This site asks a binder to cover exposed aromatic and aliphatic side chains while also satisfying the polar groups, charges and open backbone that lie among them. The target is a RelE/ParE family toxin from a type II toxin-antitoxin system of Bacteroidota, and the binder is an antibody Fv.

Target sequence: MDDLIEVKWTERSLSNAQDIKEYIRVKFTKKEVRKFENLLKQFETTVSNFPTLYPESENQKPLRRAVIHKHTTVYYIFKENAVTVIAMKDNRKLKPKG

Starting binder: VH: EVQLVQSGAEVKKPGESLKISCKGSGYSFTNLTIGWVRQMPGKGLEWMGLINVYDGYKEYSPSFQGQVTISADKSITTAYLQWSSLKASDTAMYYCARIYVEGGAILFSWGQGTLVTVSS VL: DIVMTQTPLSSPVTLGQPASISCRSSQSLVAPSGTNLLSWLQQRPGQPPRLLIYEASNRASGVPDRFSGSGAGTDFTLKISRVEAEDVGVYYCMQILNRHLTFGGGTKVEIK

Structure prediction before any mutation:
Amino acid sequence: MDDLIEVKWTERSLSNAQDIKEYIRVKFTKKEVRKFENLLKQFETTVSNFPTLYPESENQKPLRRAVIHKHTTVYYIFKENAVTVIAMKDNRKLKPKG
Amino acid sequence: EVQLVQSGAEVKKPGESLKISCKGSGYSFTNLTIGWVRQMPGKGLEWMGLINVYDGYKEYSPSFQGQVTISADKSITTAYLQWSSLKASDTAMYYCARIYVEGGAILFSWGQGTLVTVSS
Amino acid sequence: DIVMTQTPLSSPVTLGQPASISCRSSQSLVAPSGTNLLSWLQQRPGQPPRLLIYEASNRASGVPDRFSGSGAGTDFTLKISRVEAEDVGVYYCMQILNRHLTFGGGTKVEIK
Repeated sequence: MDDLIEVKWTERSLSNAQDIKEYIRVKFTKKEVRKFENLLKQFETTVSNFPTLYPESENQKPLRRAVIHKHTTVYYIFKENAVTVIAMKDNRKLKPKG
Repeated sequence: EVQLVQSGAEVKKPGESLKISCKGSGYSFTNLTIGWVRQMPGKGLEWMGLINVYDGYKEYSPSFQGQVTISADKSITTAYLQWSSLKASDTAMYYCARIYVEGGAILFSWGQGTLVTVSS
Repeated sequence: DIVMTQTPLSSPVTLGQPASISCRSSQSLVAPSGTNLLSWLQQRPGQPPRLLIYEASNRASGVPDRFSGSGAGTDFTLKISRVEAEDVGVYYCMQILNRHLTFGGGTKVEIK
């Protein structure tokens, strides 16, 4: 398959995803875990079609920032015909005490 | 909802320059990606390339690399398609399309088209 | 580039009868996520293209349920269960698997 966009995950990004899933499993229901998993699958589909759909950060090039849910942001780069997911963040897990 | 409004029809002679526009209107444009498609008279659709209006990143279809210039002005949410020297073979309808994500799926929303006629 | 082949080129149909349009790709359109990245567009006379179907089988917003998409891998079908006068136009399949988007040659649906 020529020109297919491969989506790769770093150890850090896999760990981030697992930590977010575990947080959701403890605090919520398995329905919410499935929703998170579906969001990640949808993100992968999106960037495998259009790896440059999400904008580059002006201050963190070549890093691209995809807000896939109001609480969840995925950070990735696109180069050499591949998407590499660098990290992800869930604001619920890291909310400051107000 | 985001609406795309393209500039009006153009009648040109070979060798002249031209810049046509695709303006997005609606709410937030922190993530606006515009693709360009050519349709020659009586023919099908051809992908030309795209631009992320927010950060200026652009890609060209190999068939159109070096043939046109794609650009954008994020301050007015507008993408452009530009020729430095038109040829009669550039006669076509040119569509812009917004490429976006909704419900996790890639969707397309199309402008009305700009007819470009290049003749002696 | 991924070559998209549509058949038939022209589909004259009696009003109220079904129409079926085939699209074949030169390679699989399955993304790494497992999704079939094939869309169908409708272009009515004198109008821009309109997204009808995305991901092979999902109807876009506002598309009547007489339109349905099916297929996977390299073979896809668009069906119109009962053709109405407003369905006259040219239908294109479009692959979005890679950045070099390609379209089928189009199928003209017309009332005979």

Nothing here is measured in an experiment: both the structures and the effects on binding are computed predictions. Binder residues carry HC or LC, for heavy or light chain, and residues without that label belong to the target. Numbering runs sequentially along each chain and follows no antibody scheme. Each step makes one swap in the template, meaning the best design so far.

At the start, target Phe50 and Leu53 lie against a mostly hydrophobic surface built from both chains. Nearby, HC Asn52 hydrogen-bonds to the target backbone and HC Asp55 forms a salt bridge with target Arg64.

## Step 1: HC Thr33→Tyr

HC Thr33→Tyr brings essentially no change in predicted binding from the template. This CDR-H1 threonine rests against target Leu53, and the tyrosine keeps that contact while reaching Phe50 and Thr52. HC Asn52 also gains a hydrogen bond to Thr52. The ring evidently fits, but touching more of the target does not guarantee a benefit, and the template keeps threonine.

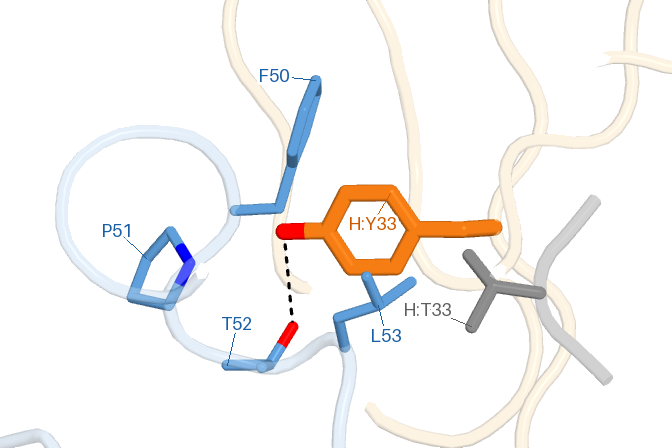
HC Thr33→Tyr, with the old side chain in gray, the new one in orange, and target Phe50, Pro51, Thr52 and Leu53 in blue. In every panel, a dashed line is a polar contact in that particular model; the discussion ignores those that don't recur across predictions.

## Step 2: HC Asn52→Leu

Following HC Asn52→Leu, the binder is expected to hold the target far less tightly. The asparagine, in CDR-H2, hydrogen-bonds to the backbone of target Leu53. Leucine is similar in size, but its side chain cannot make that bond, which is a likely cause. The variant cannot be placed reliably on the target, so its new contacts are unknown.

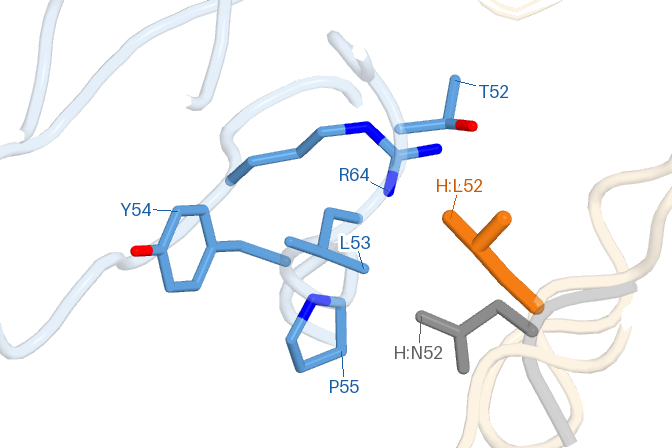
HC Asn52→Leu, laid onto the template's pose beside target Thr52, Leu53, Pro55 and Arg64.

## Step 3: LC Arg99→Ile

After LC Arg99→Ile, the modelled complex is less stable. Arginine extends from CDR-L3 to lie against target Pro51 and Phe78, whereas isoleucine meets Asn49 instead. Those original partners are nonpolar, but a short, branched side chain may lack the reach to use them. The swap also removes a positive charge.

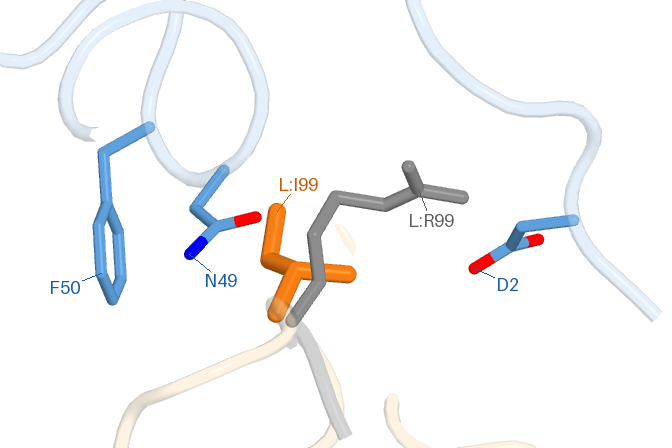
LC Arg99→Ile near target Asp2, Asn49 and Phe50, with the old binder laid onto the new pose.

## Step 4: HC Asn52→Tyr

Under HC Asn52→Tyr, predicted affinity goes down sharply. Again there is no trustworthy arrangement of the complex to inspect. Tyrosine can donate a hydrogen bond, but its hydroxyl sits much farther out than the amide that meets the target's Leu53 backbone. Together with the leucine result, this suggests that the position needs a side chain both compact and polar.

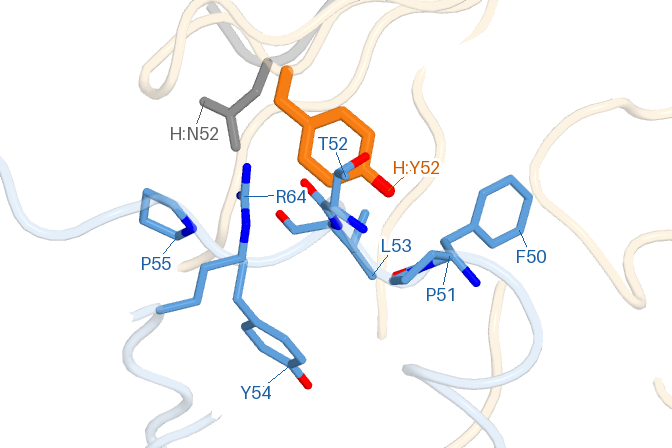
HC Asn52→Tyr, laid onto the template's pose beside target Phe50 through Pro55 and Arg64.

## Step 5: HC Val101→Tyr

The computed interaction between the target and the HC Val101→Tyr variant suffers. Valine, in CDR-H3, sits against Thr46 on a target helix, and tyrosine trades that contact for one with Tyr54. Pairing aromatic rings is often favorable, but here the larger side chain may fit the space less well than valine.

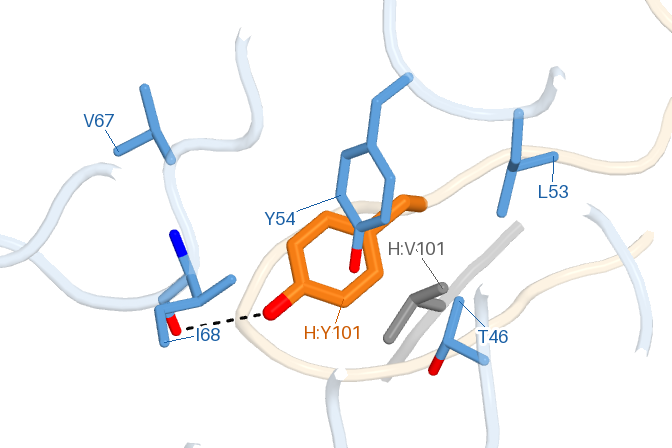
HC Val101→Tyr among target Thr46, Leu53, Tyr54, Val67 and Ile68.

## Step 6: LC Arg99→Phe

LC Arg99→Phe is a large predicted regression from the template. A phenyl ring might seem a natural partner for target Pro51 and Phe78, which the arginine touches, yet the variant has no dependable modelled position on the target. One inference is that a rigid, uncharged ring cannot stand in for a flexible chain with a charged tip.

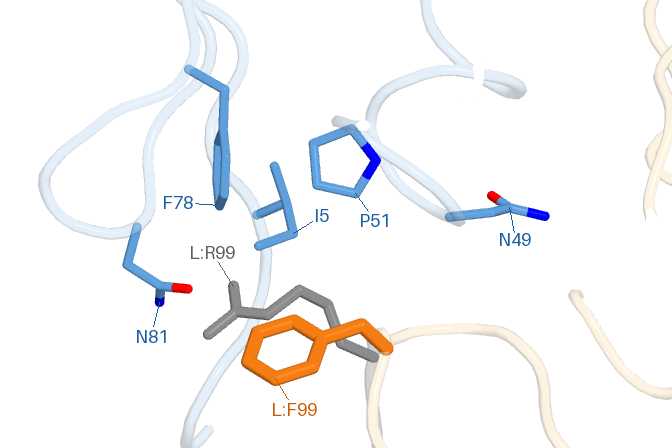
LC Arg99→Phe, laid onto the template's pose near target Ile5, Asn49, Pro51 and Phe78.

## Step 7: HC Phe29→Ser

Following HC Phe29→Ser, the binder is predicted to bind more tightly. Neither side chain at this CDR-H1 position makes lasting contact with the target. Elsewhere, HC Thr30 comes against target Glu58 and HC Ile106 against Leu53, while HC Ile99 leaves Phe50.

A phenylalanine here usually tucks into the antibody and anchors the loop, so a small serine may let the loops settle differently. The contacts alone do not establish that. This variant becomes the template, and several binder residues have different neighbors in its pose.

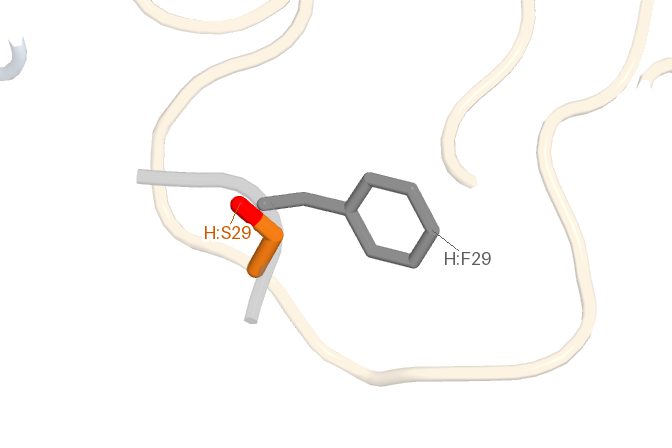
HC Phe29→Ser, with the old binder laid onto the new pose and no target residue close enough to draw.

## Step 8: LC Arg99→Met

With LC Arg99→Met, the modelled complex is much less stable. In the current template, arginine hydrogen-bonds to the backbone of target Asp3 and lies along Ile5 and Asn49. Methionine only grazes Asn49, Phe50 and Thr52, and HC Ile106 loses Leu53. Methionine is also long and flexible, so the result points to arginine's charged, hydrogen-bonding tip as the missing piece.

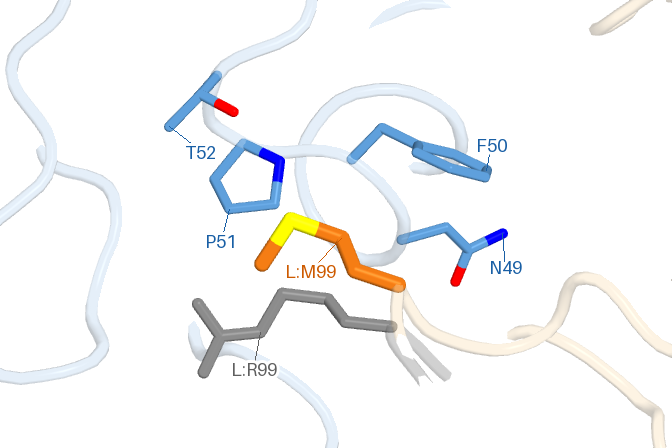
LC Arg99→Met near target Asn49 through Thr52, with the old binder laid onto the new pose.

## Step 9: LC Arg99→Thr

Under LC Arg99→Thr, computed affinity goes down. The bond to the target's Asp3 backbone and the contact with Ile5 give way to faint contact with Asp3 and Asn49. HC Ile99 regains Phe50, while HC Thr30 loses Glu58. Threonine is polar, but it has no charge and is probably too short to reproduce arginine's bond.

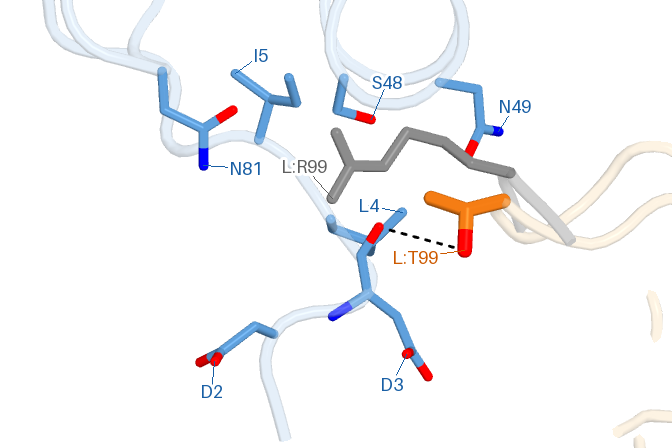
LC Arg99→Thr beside target Asp2, Asp3, Ile5 and Asn49.

## Step 10: LC Arg99→Tyr

The interaction between the target and the LC Arg99→Tyr variant is predicted to suffer badly. Tyrosine brushes target Asp2, Asp3, Asn49 and Phe50 without replacing the hydrogen bond to the Asp3 backbone. Every replacement tried here is uncharged and fares worse, so arginine may suit the target's acidic N-terminus through charge as well as reach.

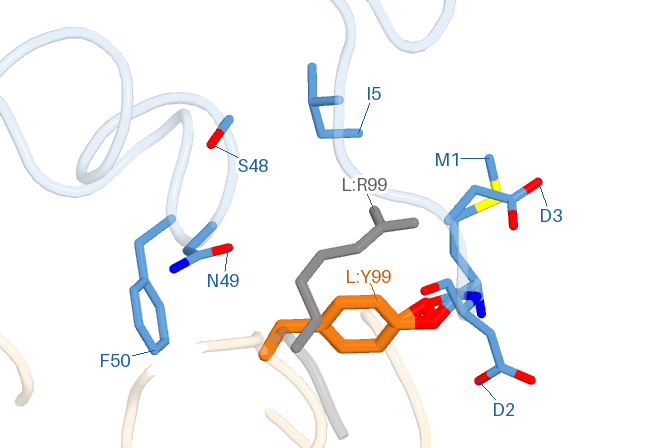
LC Arg99→Tyr beside target Asp2, Asp3, Ile5, Asn49 and Phe50.

## Step 11: HC Val101→Trp

HC Val101→Trp is a major setback in predicted binding. In this template, valine sits against target Leu53 and Tyr54. Tryptophan keeps both and adds Thr46, and HC Ile99 recovers Phe50, so the contacts do not explain the loss. Accommodating the bulky indole may strain CDR-H3.

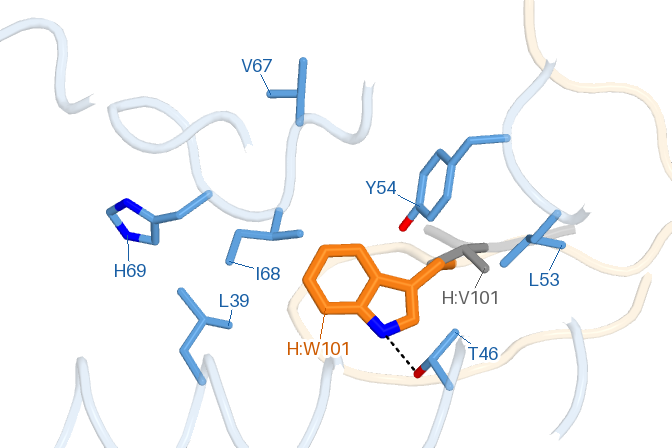
HC Val101→Trp among target Leu39, Thr46, Leu53, Tyr54 and Ile68.

## Step 12: HC Tyr100→Thr

Following HC Tyr100→Thr, the binder is expected to bind less tightly. Both side chains only skim target Leu53, and the differences appear elsewhere: HC Thr30 loses Glu58, HC Ile106 loses Leu53, and LC Ser33 loses Gln42. Such scattered losses suggest that the tyrosine supports the shape of CDR-H3 and its neighboring loops.

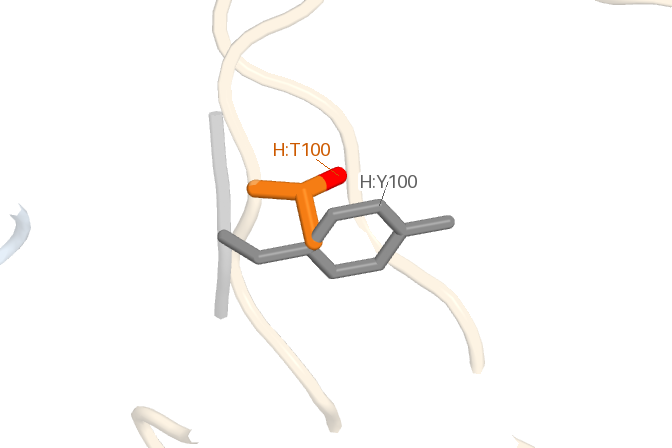
HC Tyr100→Thr, with no target residue close enough to draw.

## Step 13: HC Leu32→Gln

After HC Leu32→Gln, the computed complex is less stable. This CDR-H1 position has no persistent target contact before or after, although HC Ile106 comes away from target Leu53. Leucine may provide internal hydrophobic packing that a polar amide cannot, but the interface offers little direct evidence.

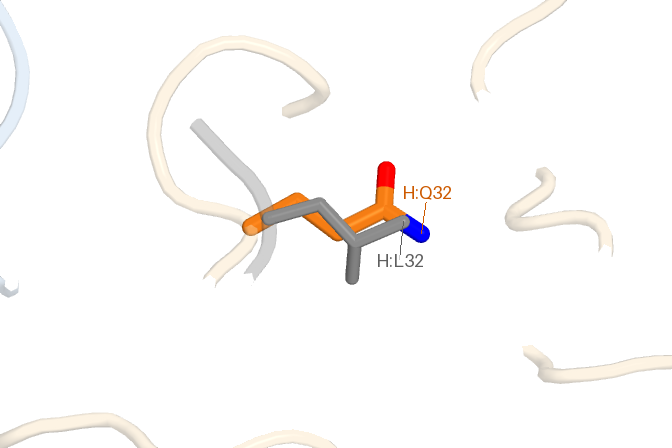
HC Leu32→Gln, with no target residue near enough to appear.

## Step 14: HC Thr33→Gly

Under HC Thr33→Gly, predicted affinity falls steeply. Removing the side chain removes its contact with target Leu53, and HC Thr30 also loses Glu58. HC Ile99 regains Phe50 and the LC Ile96 backbone bonds to Asn49, but these do not compensate. Since tyrosine is tolerated in the earlier template, the position seems to need a side chain covering Leu53. Glycine may also loosen the loop.

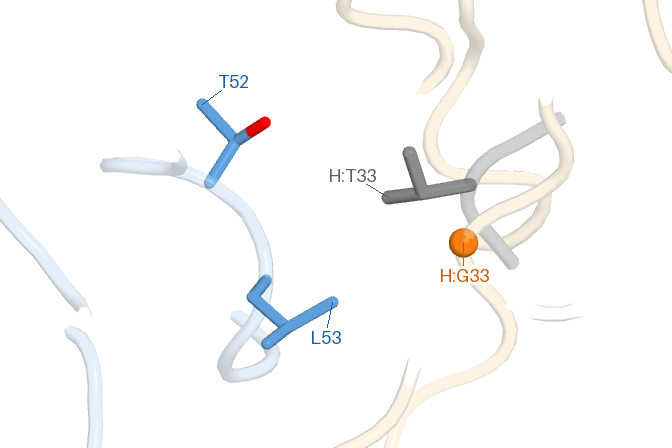
HC Thr33→Gly beside target Thr52 and Leu53.

## Step 15: LC Leu97→Asn

The modelled interaction between the target and the LC Leu97→Asn variant is largely unaffected. This CDR-L3 leucine hydrogen-bonds to target Asn49 through its backbone, while asparagine makes only glancing contact with Leu4 and Asn49. HC Thr30 loses Glu58 and HC Ile106 loses Leu53 at no clear cost, a warning against leaning on those contacts to explain other steps. The template keeps leucine.

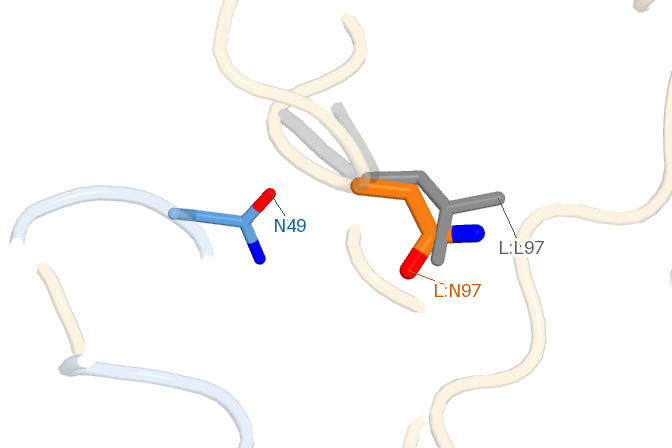
LC Leu97→Asn beside target Asn49.

## Step 16: HC Val101→Tyr

HC Val101→Tyr, now made in the template carrying HC Ser29, is a large predicted regression. Tyrosine keeps target Tyr54 but exchanges Leu53 for Thr46, and HC Ile106 also loses Leu53. Gains from HC Ile99 to Phe50 and from the LC Ile96 backbone to Asn49 do not rescue it. Aromatic replacements fare worse in both templates, which suggests that space here is limited.

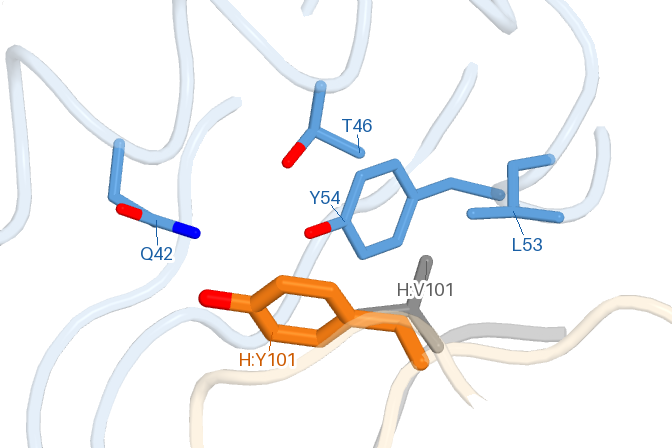
HC Val101→Tyr among target Gln42, Thr46, Leu53 and Tyr54.

## Step 17: HC Gly104→Leu

Following HC Gly104→Leu, the binder is predicted to hold the target more tightly. The CDR-H3 glycine has no consistent target contact, whereas leucine nestles against Leu39, Gln42 and Phe43 on the helix and Ile68 on a strand. It probably helps by burying a largely hydrophobic patch that glycine leaves uncovered.

Hydrogen bonds also appear from the HC Gly103 backbone to target Tyr54, from HC Asn31 to the Thr52 backbone, and from LC Ser33 to Gln42. HC Asp55 no longer sits close to the like charge of Glu56. These shifts may contribute too, and the variant becomes the template.

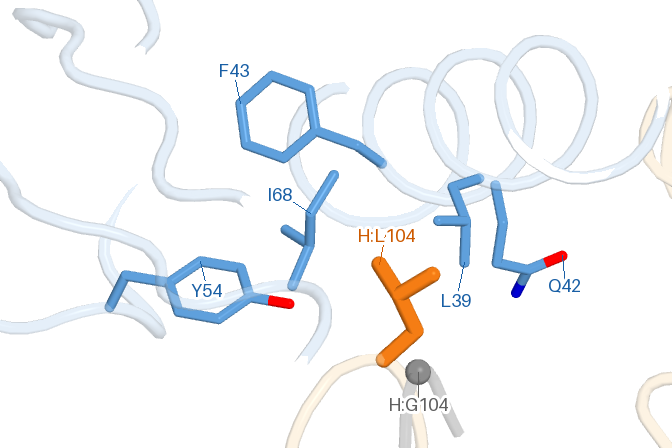
HC Gly104→Leu among target Leu39, Gln42, Phe43, Tyr54 and Ile68.

## Step 18: HC Ile106→Pro

With HC Ile106→Pro, the modelled complex is less stable. Isoleucine spans target Thr46, Phe50 and Leu53, and proline keeps the latter pair but lets go of Thr46. The surroundings adjust: the HC Leu104 backbone bonds to Thr46, HC Ile99 meets Phe50, and LC Glu55 replaces LC Ser33 in bonding to Gln42. Proline's shorter reach and its constraint on the CDR-H3 backbone plausibly outweigh those gains, and isoleucine stays.

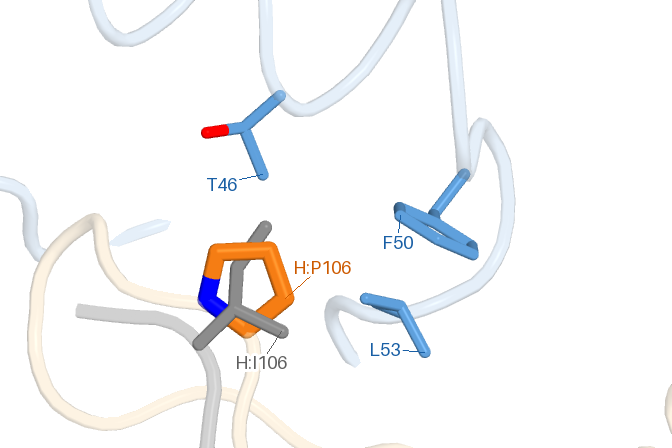
HC Ile106→Pro beside target Thr46, Phe50 and Leu53.

## What the target asks of a binder

The best design carries HC Phe29→Ser and HC Gly104→Leu, and its predicted binding is far better than that of the starting antibody.

Final binder: VH: EVQLVQSGAEVKKPGESLKISCKGSGYSSTNLTIGWVRQMPGKGLEWMGLINVYDGYKEYSPSFQGQVTISADKSITTAYLQWSSLKASDTAMYYCARIYVEGLAILFSWGQGTLVTVSS VL: DIVMTQTPLSSPVTLGQPASISCRSSQSLVAPSGTNLLSWLQQRPGQPPRLLIYEASNRASGVPDRFSGSGAGTDFTLKISRVEAEDVGVYYCMQILNRHLTFGGGTKVEIK

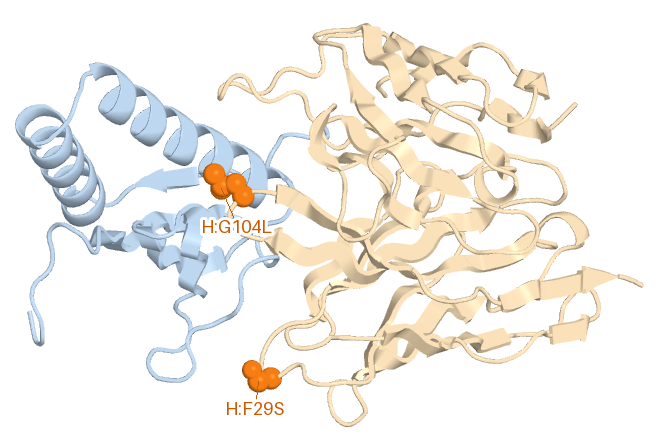
The whole final complex, with the target in pale blue, the binder in pale orange, and the HC Ser29 and HC Leu104 side chains as orange spheres.

The predictions favor a center of modestly sized, mostly aliphatic side chains. HC Leu50, HC Ile106 and LC Leu101 cover target Phe50, while HC Thr33, HC Ile99, HC Val101 and HC Ile106 surround Leu53. HC Leu104 extends this surface to the patch around Leu39, Phe43 and Ile68.

Around that center, they favor polar groups with suitable reach: compact HC Asn52 for the target backbone near Thr52, and long, positive LC Arg99 for the Asp3 backbone. The HC Asp55 salt bridge to Arg64 and the bonds from LC Ser33 and LC Thr35 to Gln42 are also present in the final model, though no swap tests them directly. Behind the interface, the predictions prefer serine to phenylalanine at HC position 29, and favor keeping HC Leu32 and HC Tyr100.

They argue against large aromatic rings in place of HC Val101, leucine or tyrosine in place of HC Asn52, uncharged substitutes for LC Arg99, glycine in place of HC Thr33, and proline in place of HC Ile106. Among these swaps, added bulk is predicted to pay where it reaches uncovered hydrophobic surface, and to be neutral or costly where a smaller side chain already meets the target.